Interface mutations in a minibinder against lysozyme

The target was a lysozyme from Gammaproteobacteria.

Target sequence: MTLSSTSDIQDAECDALTKADLERIAAQVNPSIKVKTTETQLAAIYSFSYNVGANAFIKSTMLKKLNAGDYAGACDELKRWVYAGGKKWKGLMNRRDVEYEVCTWSQR

Starting minibinder sequence: QGERELPPAERARVVAALERLFAEFRRSGGSDEGIRRVARELERRFPDVAEGLASIVPIYAYVYYRDGAESAERYLERFKEWIQ

Computed backbone of the complex, before any changes:
């Protein structure tokens, strides 16, 4: 079976973000962020946006809460992004846990 | 309890791997291949834990590119504490 080999070959879209990939994500989402964000909040946003797509972040309740100055509420929205195909996935739950921890570091 | 807790030896191995792989990335000058190697080796060596740690790789890389090695290492120290 070659499925795992195929996914390894396409690692450019996986978790290994190059500098160019990160610059692309930042260019896509930064114009929509209208409030000051901490270093840790922005890192979490970029990790999230790379995983779910910049448009998903831009349309999200997370961004709406962030732009309203509700930083804690914005970080909480990450916990909801654990479904794909109508099913809850352990891998997505784990990613959101890390992103949540980073998002909330400046708050506690 | 085994359902939420890694054995101490496995936690130590994960921490050691993170330190070594990110040190290699820094020595590469923050190269594309360096960060790809970090992601591949974590997935290969710790597939169950790597799903939970997968966001650490892009977050470390972003901080490294923006603020340099010192800042990225502070994030790594926080990740290592979180794994505890």
């Amino acid at each position: 079976m070659t499925l795992s080999s195929t996914s390894d070959i396409q690692d450019a879209e996986c978790d290994a973000l190059t500098k160019a990939d990160l610059e692309r994500i930042a260019a896509q989402v930064n114009p929509s962020i209208k409030v000051k964000t901490t270093e840790t909040q922005l890192a979490a946003i970029y990790s999230f946006s790379y995983n779910v797509g910049a448009n998903a972040f831009i349309k999200s309740t997370m961004l709406k809460k962030l732009n309203a100055g509700d930083y804690a509420g914005a970080c909480d929205e990450l916990k909801r992004w654990v479904y794909a195909g109508g099913k809850k996935w352990k891998g997505l739950m784990n990613r959101r846990d890390v992103e949540y921890e980073v998002c909330t570091w400046s708050q506690r | 309890q085994g359902e939420r807790e890694l054995p101490p030896a496995e936690r130590a191995r994960v921490v050691a791997a993170l330190e070594r792989l990110f040190a290699e990335f820094r020595r590469s000058g923050g190269s594309d291949e360096g960060i790809r190697r970090v992601a591949r080796e974590l997935e290969r060596r710790f597939p169950d834990v790597a799903e939970g740690l997968a966001s650490i790789v892009p977050i470390y890389a972003y901080v490294y590119y923006r603020d340099g090695a010192e800042s990225a290492e502070r994030y790594l120290e926080r990740f290592k504490e979180w794994i505890q």

All structures and effects on binding described here came from computation, and none was measured in an experiment.

1. With p.Asp32Leu, the binder scored far below the starting design, which remained the incumbent, or best design so far. Asp32, in the binder's second helix, had rested against target Thr18. The mutant could not be placed reliably on the target, so its contacts were unknown. Leucine resembles aspartate in shape but lacks its charge and hydrogen-bond acceptors, suggesting that this site needed a polar side chain.

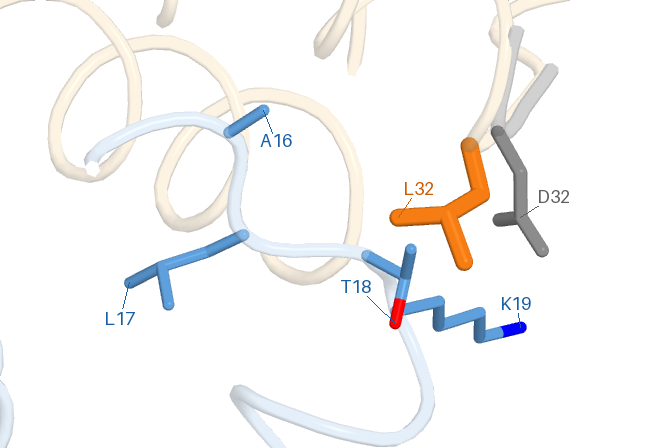
The p.Asp32Leu mutant laid onto the earlier design's pose, with the old side chain gray, the new one orange and target Ala16, Leu17, Thr18 and Lys19 blue. Each close-up shows one of several predicted models, with close polar atoms joined by dashes; some don't hold up in repeat predictions, and the text doesn't count them.

2. Predicted binding was greatly reduced by the pair p.Arg36Met and p.Tyr62Glu. In the incumbent, Arg36 of helix 2 lay against target Ala16, while Tyr62 of helix 3 sat among target Leu22, Leu42, Ala43 and Tyr46. No dependable model of the mutant complex emerged. A carboxylate would be costly to bury in that largely nonpolar patch, although the loss of the arginine might also have contributed.

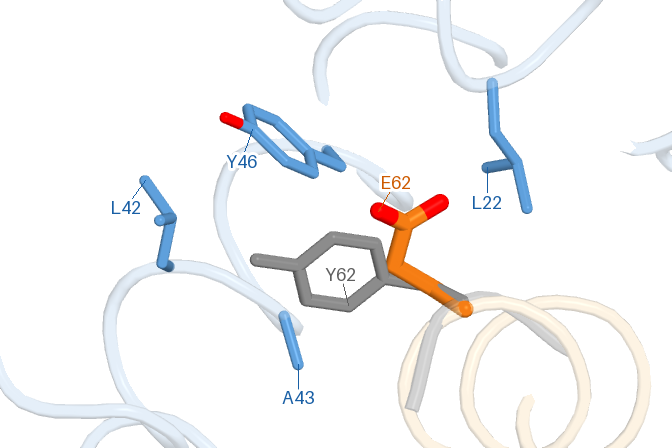
The p.Tyr62Glu mutation laid onto the earlier design's pose, beside target Leu22, Leu42, Ala43 and Tyr46.

3. Computed binding went down when p.Ala39Gly was combined with p.Tyr62Asp. Binder Ala39 had leaned on target Ala16, whereas glycine only grazed target Cys14. The new Asp62 still met target Leu22, Ala43 and Tyr46 but no longer reached Leu42. Glycine tends to destabilize helices, and aspartate replaces a broad ring with a small charged group, so either mutation could have been responsible. Neither was kept.

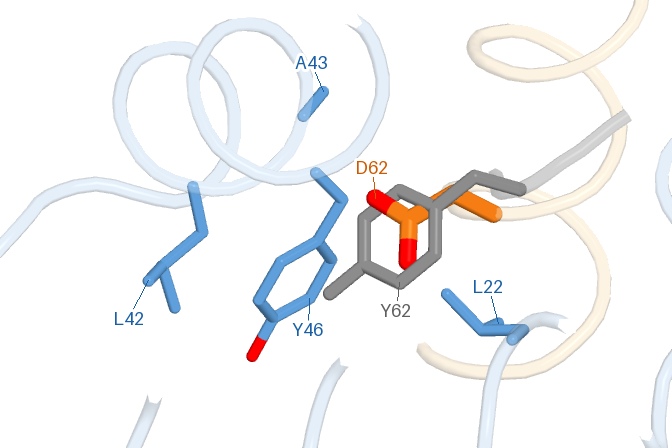
The p.Tyr62Asp mutation among target Leu22, Leu42, Ala43 and Tyr46.

4. The mutant carrying p.Glu3Leu and p.Ser55Ala scored far above the incumbent and replaced it. Glu3, in a binder loop, had made no steady contact, and leucine merely brushed target Val98. In helix 3, Ser55 had hydrogen-bonded to target Ser47 and Glu99; alanine gave up those bonds, stayed against target Val98 and Glu99, and also met Arg95. The binder shifted, so that its Gln1 formed a backbone hydrogen bond to target Asn94 and its Ile35 reached target Leu17, while contacts with target Asp15 and Ala16 were lost. Less polar side chains near target Val98 may have favored this new seating, but the two mutations could not be credited separately.

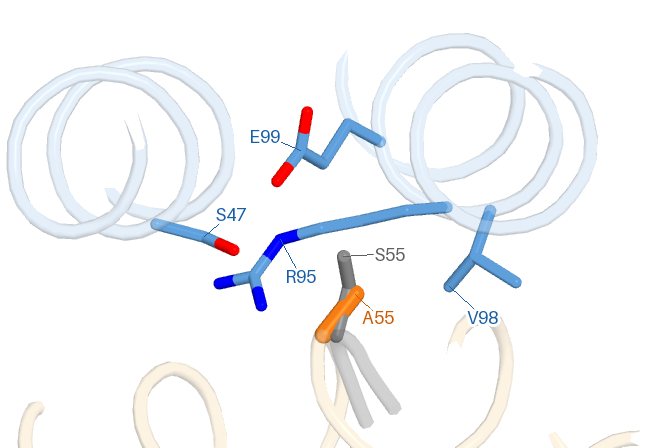
The p.Ser55Ala mutation with target Ser47, Arg95, Val98 and Glu99.

5. Predicted affinity was lower with p.Gln1Met, and the incumbent stood. At the binder's amino terminus, glutamine and methionine both made a backbone hydrogen bond to target Asn94. Such a bond requires no particular side chain, and the contacts offered no explanation for the decline.

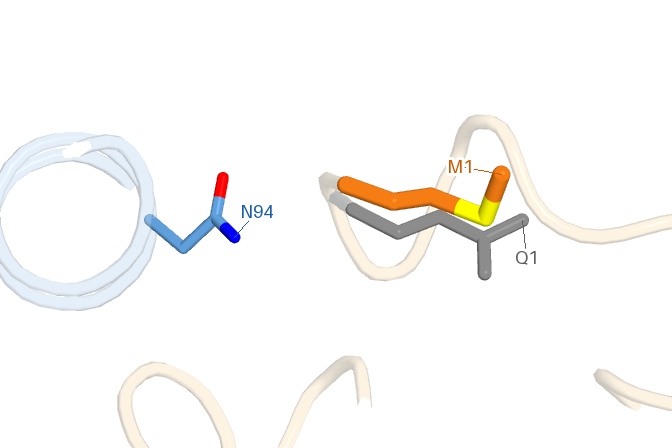
The p.Gln1Met mutation next to target Asn94.

6. The helix 4 mutation p.Arg78Met reduced predicted binding and was not retained. Binder Arg78 had lain against target Trp105, near the like charge of target Arg108. Methionine removed that charge pairing and kept the tryptophan contact, but binder Phe79 parted from target Trp105, and binder Ile35 from target Leu17. These losses elsewhere may have outweighed any relief from repulsion.

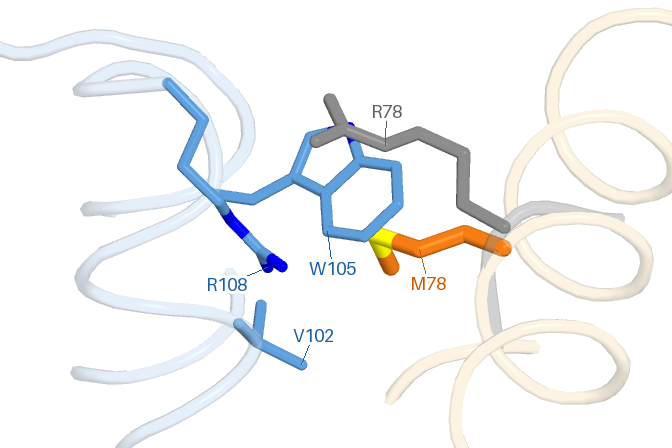
The p.Arg78Met mutation with target Val102, Trp105 and Arg108.

7. Predicted binding was essentially unchanged by p.Tyr65Trp. Tyr65, in binder helix 3, contacted target Lys19 and Leu22, and the larger indole extended to target Thr18 as well. The added contact brought no evident benefit, perhaps because tyrosine already covered the useful surface. The incumbent kept its tyrosine.

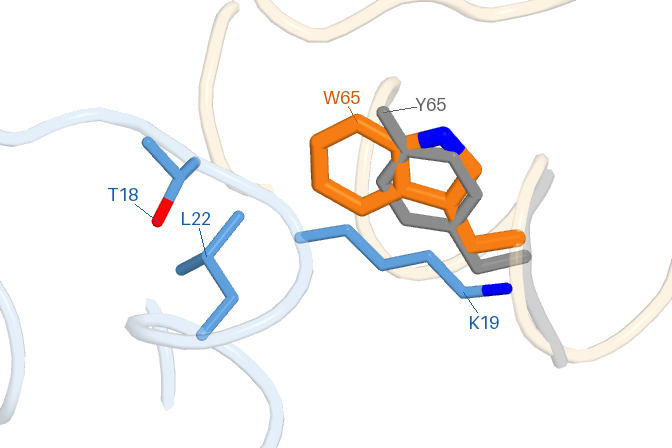
The p.Tyr65Trp mutation beside target Thr18, Lys19 and Leu22.

8. With p.Tyr75Phe, predicted affinity rose, and this mutant became the incumbent. Tyr75, in binder helix 4, had hydrogen-bonded to the backbone of target Glu39 and Thr40 while touching both residues and Trp105. Phenylalanine, lacking the hydroxyl, settled against target Val102 and Trp105. A hydroxyl must shed water to enter an interface, and its new bonds do not always repay that cost; a plain ring apparently suited these nonpolar neighbors better.

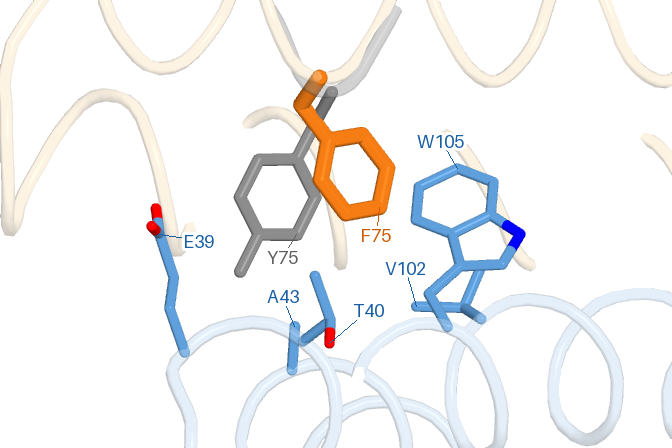
The p.Tyr75Phe mutation among target Glu39, Thr40, Ala43, Val102 and Trp105.

9. Together, p.Ala55Gly and p.Tyr65Trp left computed binding about level, and neither was carried forward. Binder Ala55 had contacted target Val98 and Glu99, whereas glycine made a backbone hydrogen bond to target Ser47. Binder Tyr65 had rested on target Lys19, and tryptophan added Thr18 and Leu22. Since tryptophan alone had been neutral earlier, glycine was probably tolerated too, though small opposing effects could have cancelled.

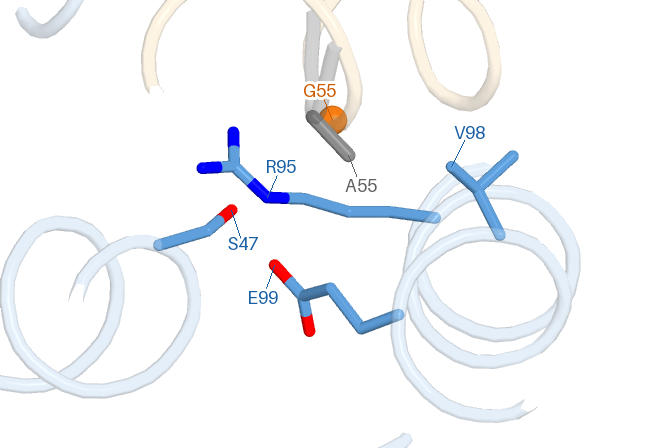
The p.Ala55Gly mutation with target Ser47, Arg95, Val98 and Glu99.

10. The p.Asp32Glu mutant scored below the incumbent. By this stage, binder Asp32 both touched target Thr18 and hydrogen-bonded to the backbone of target Lys19. Glutamate preserved the charge and the Thr18 contact but lost the bond, probably because its extra methylene displaced the carboxylate. Taken with the leucine result, this suggested that both length and polarity mattered, and aspartate stayed.

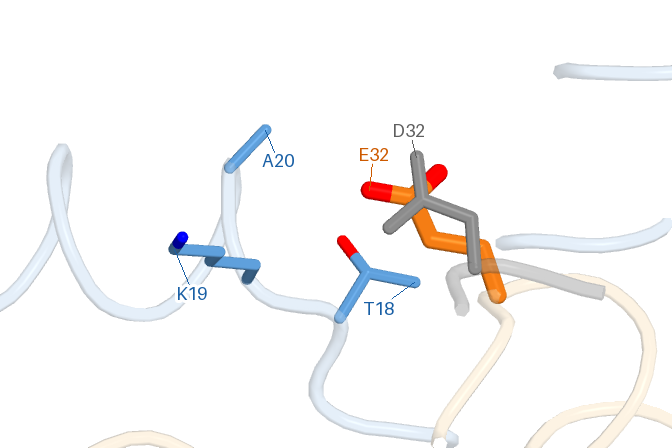
The p.Asp32Glu mutation near target Thr18, Lys19 and Ala20.

11. Predicted binding was improved by p.Pro58Val, which passed into the incumbent. Pro58, within binder helix 3, had made only glancing contact with target Glu13, Leu22, Ser47 and Arg95. Valine fitted against target Ser47 and Tyr50. Elsewhere, binder Glu51 gained a salt bridge to target Arg95, and binder Ile56 and Tyr65 met target Val98 and Leu22, respectively, although some other contacts lapsed. The gain may have reflected closer packing, restoration of the helical backbone hydrogen bond that proline cannot donate, or both.

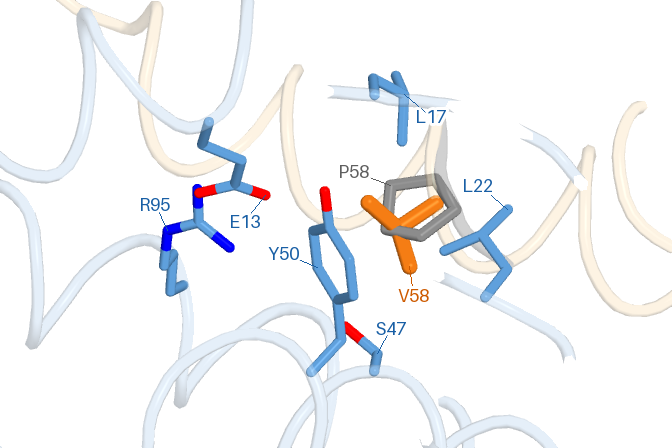
The p.Pro58Val mutation amid target Glu13, Leu17, Leu22, Ser47, Tyr50 and Arg95.

12. The p.Tyr65Phe mutant scored about the same as the incumbent and did not replace it. Either ring lay against target Lys19 and Leu22, so the hydroxyl appeared dispensable. With tryptophan also tolerated, this binder position seemed to have little preference among the aromatic side chains tried.

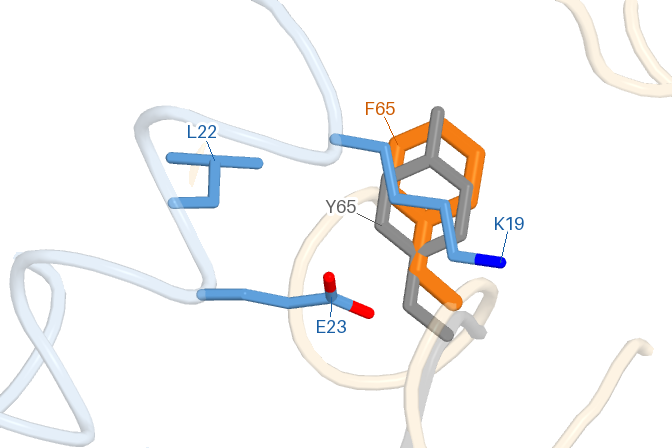
The p.Tyr65Phe mutation beside target Lys19, Leu22 and Glu23.

13. Predicted affinity held steady with p.Tyr62Phe, so tyrosine was retained. Binder Tyr62 had contacted target Leu22 and Tyr46 and hydrogen-bonded to the Leu22 backbone. Phenylalanine lost the bond but added target Ile25 and Tyr50 to its neighbors, possibly an even trade. The contrast with the double mutants bearing acidic residues here suggested that the ring mattered more than its hydroxyl.

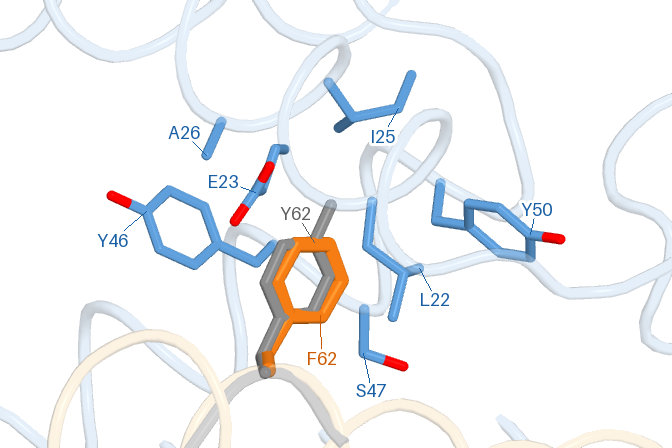
The p.Tyr62Phe mutation with target residues including Leu22, Ile25, Tyr46 and Tyr50.

14. On introduction of p.Ile56Lys, predicted affinity fell sharply. Ile56, in binder helix 3, had pressed against target Val98, which lysine scarcely reached. Binder Arg36 and Tyr62 also lost their hydrogen bonds to the target backbone at Leu17 and Leu22, and a new salt bridge from binder Arg4 to target Asp97 did not compensate. Placing a charge at a hydrophobic contact probably disturbed the wider fit. The incumbent kept isoleucine.

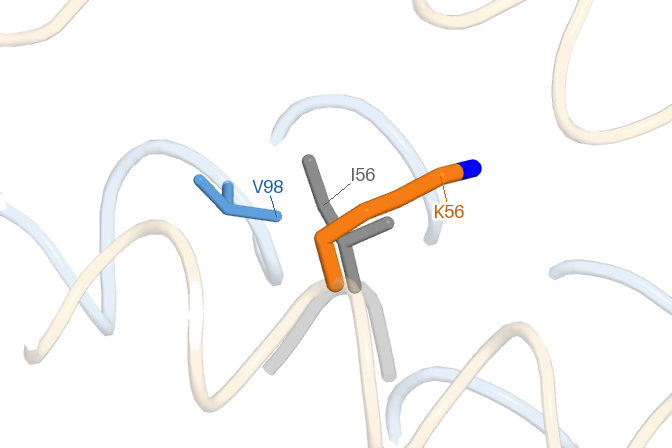
The p.Ile56Lys mutation next to target Val98.

15. Computed binding showed no clear change with p.Gln1Trp, which was not adopted. Tryptophan preserved the backbone hydrogen bond that glutamine had made to target Asn94 and added contacts with target Lys90 and Met93. Chain ends are often mobile, so the cost of holding this one still may have offset the extra packing.

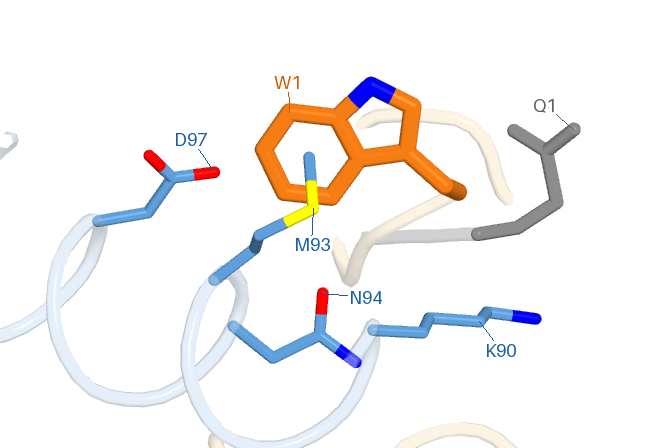
The p.Gln1Trp mutation with target Lys90, Met93, Asn94 and Asp97.

16. The mutation p.Glu51Asp left predicted binding essentially unchanged and the incumbent in place. Glu51, in binder helix 3, had touched target Gly91 and formed a salt bridge with target Arg95. The shorter aspartate kept only the glycine contact. The bridge therefore seemed to contribute little, as is common when water competes for both charges.

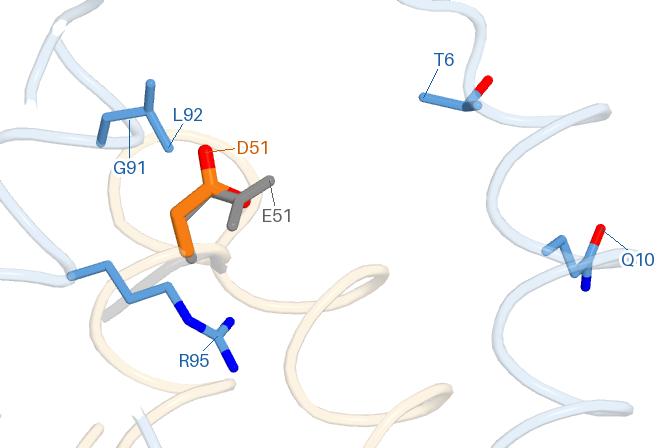
The p.Glu51Asp mutation near target Thr6, Gln10, Gly91, Leu92 and Arg95.

The best design overall was mutant 11, which carried p.Glu3Leu, p.Ser55Ala, p.Pro58Val and p.Tyr75Phe. Its predicted affinity was far higher than that of the starting design, and its interface was modelled with confidence.

Final minibinder sequence: QGLRELPPAERARVVAALERLFAEFRRSGGSDEGIRRVARELERRFPDVAEGLAAIVVIYAYVYYRDGAESAERFLERFKEWIQ

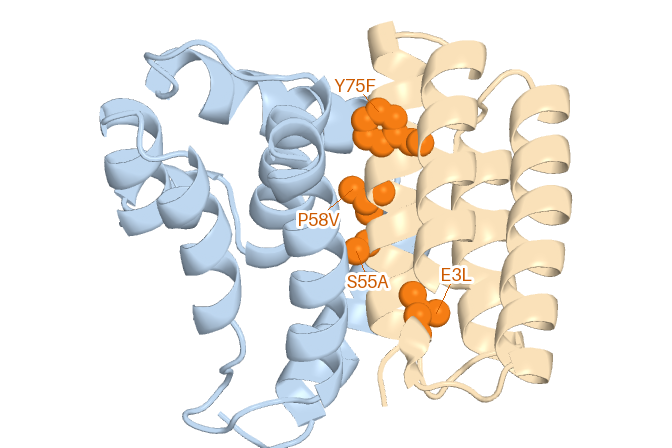
The whole final complex, with the target pale blue, the binder pale orange and the side chains that differ from the start as orange spheres.

Against this lysozyme, the predictions favored a largely nonpolar face on binder helices 3 and 4. At its center were a small residue at position 55, valine in preference to proline at 58 against target Ser47 and Tyr50, and isoleucine at 56 against target Val98. Alanine at 55 showed its advantage only in company with leucine at 3. Around these lay aromatic rings: tyrosine or phenylalanine at 62 against target Leu22 and Tyr46, any of the tested aromatics at 65, and phenylalanine at 75 beside target Trp105. Binder Ile59, Phe79 and Trp82 completed the modelled surface around target Val98 and Val102, but were never varied.

Among polar residues, the predictions favored the short aspartate at binder position 32, within reach of the target Lys19 backbone, and preferred Arg78 and Gln1 to methionine. They disfavored lysine at 56, leucine or glutamate at 32 and, on the evidence of double mutants alone, acidic residues at 62. Enlarging positions 1 or 65 to tryptophan added contacts without raising predicted affinity.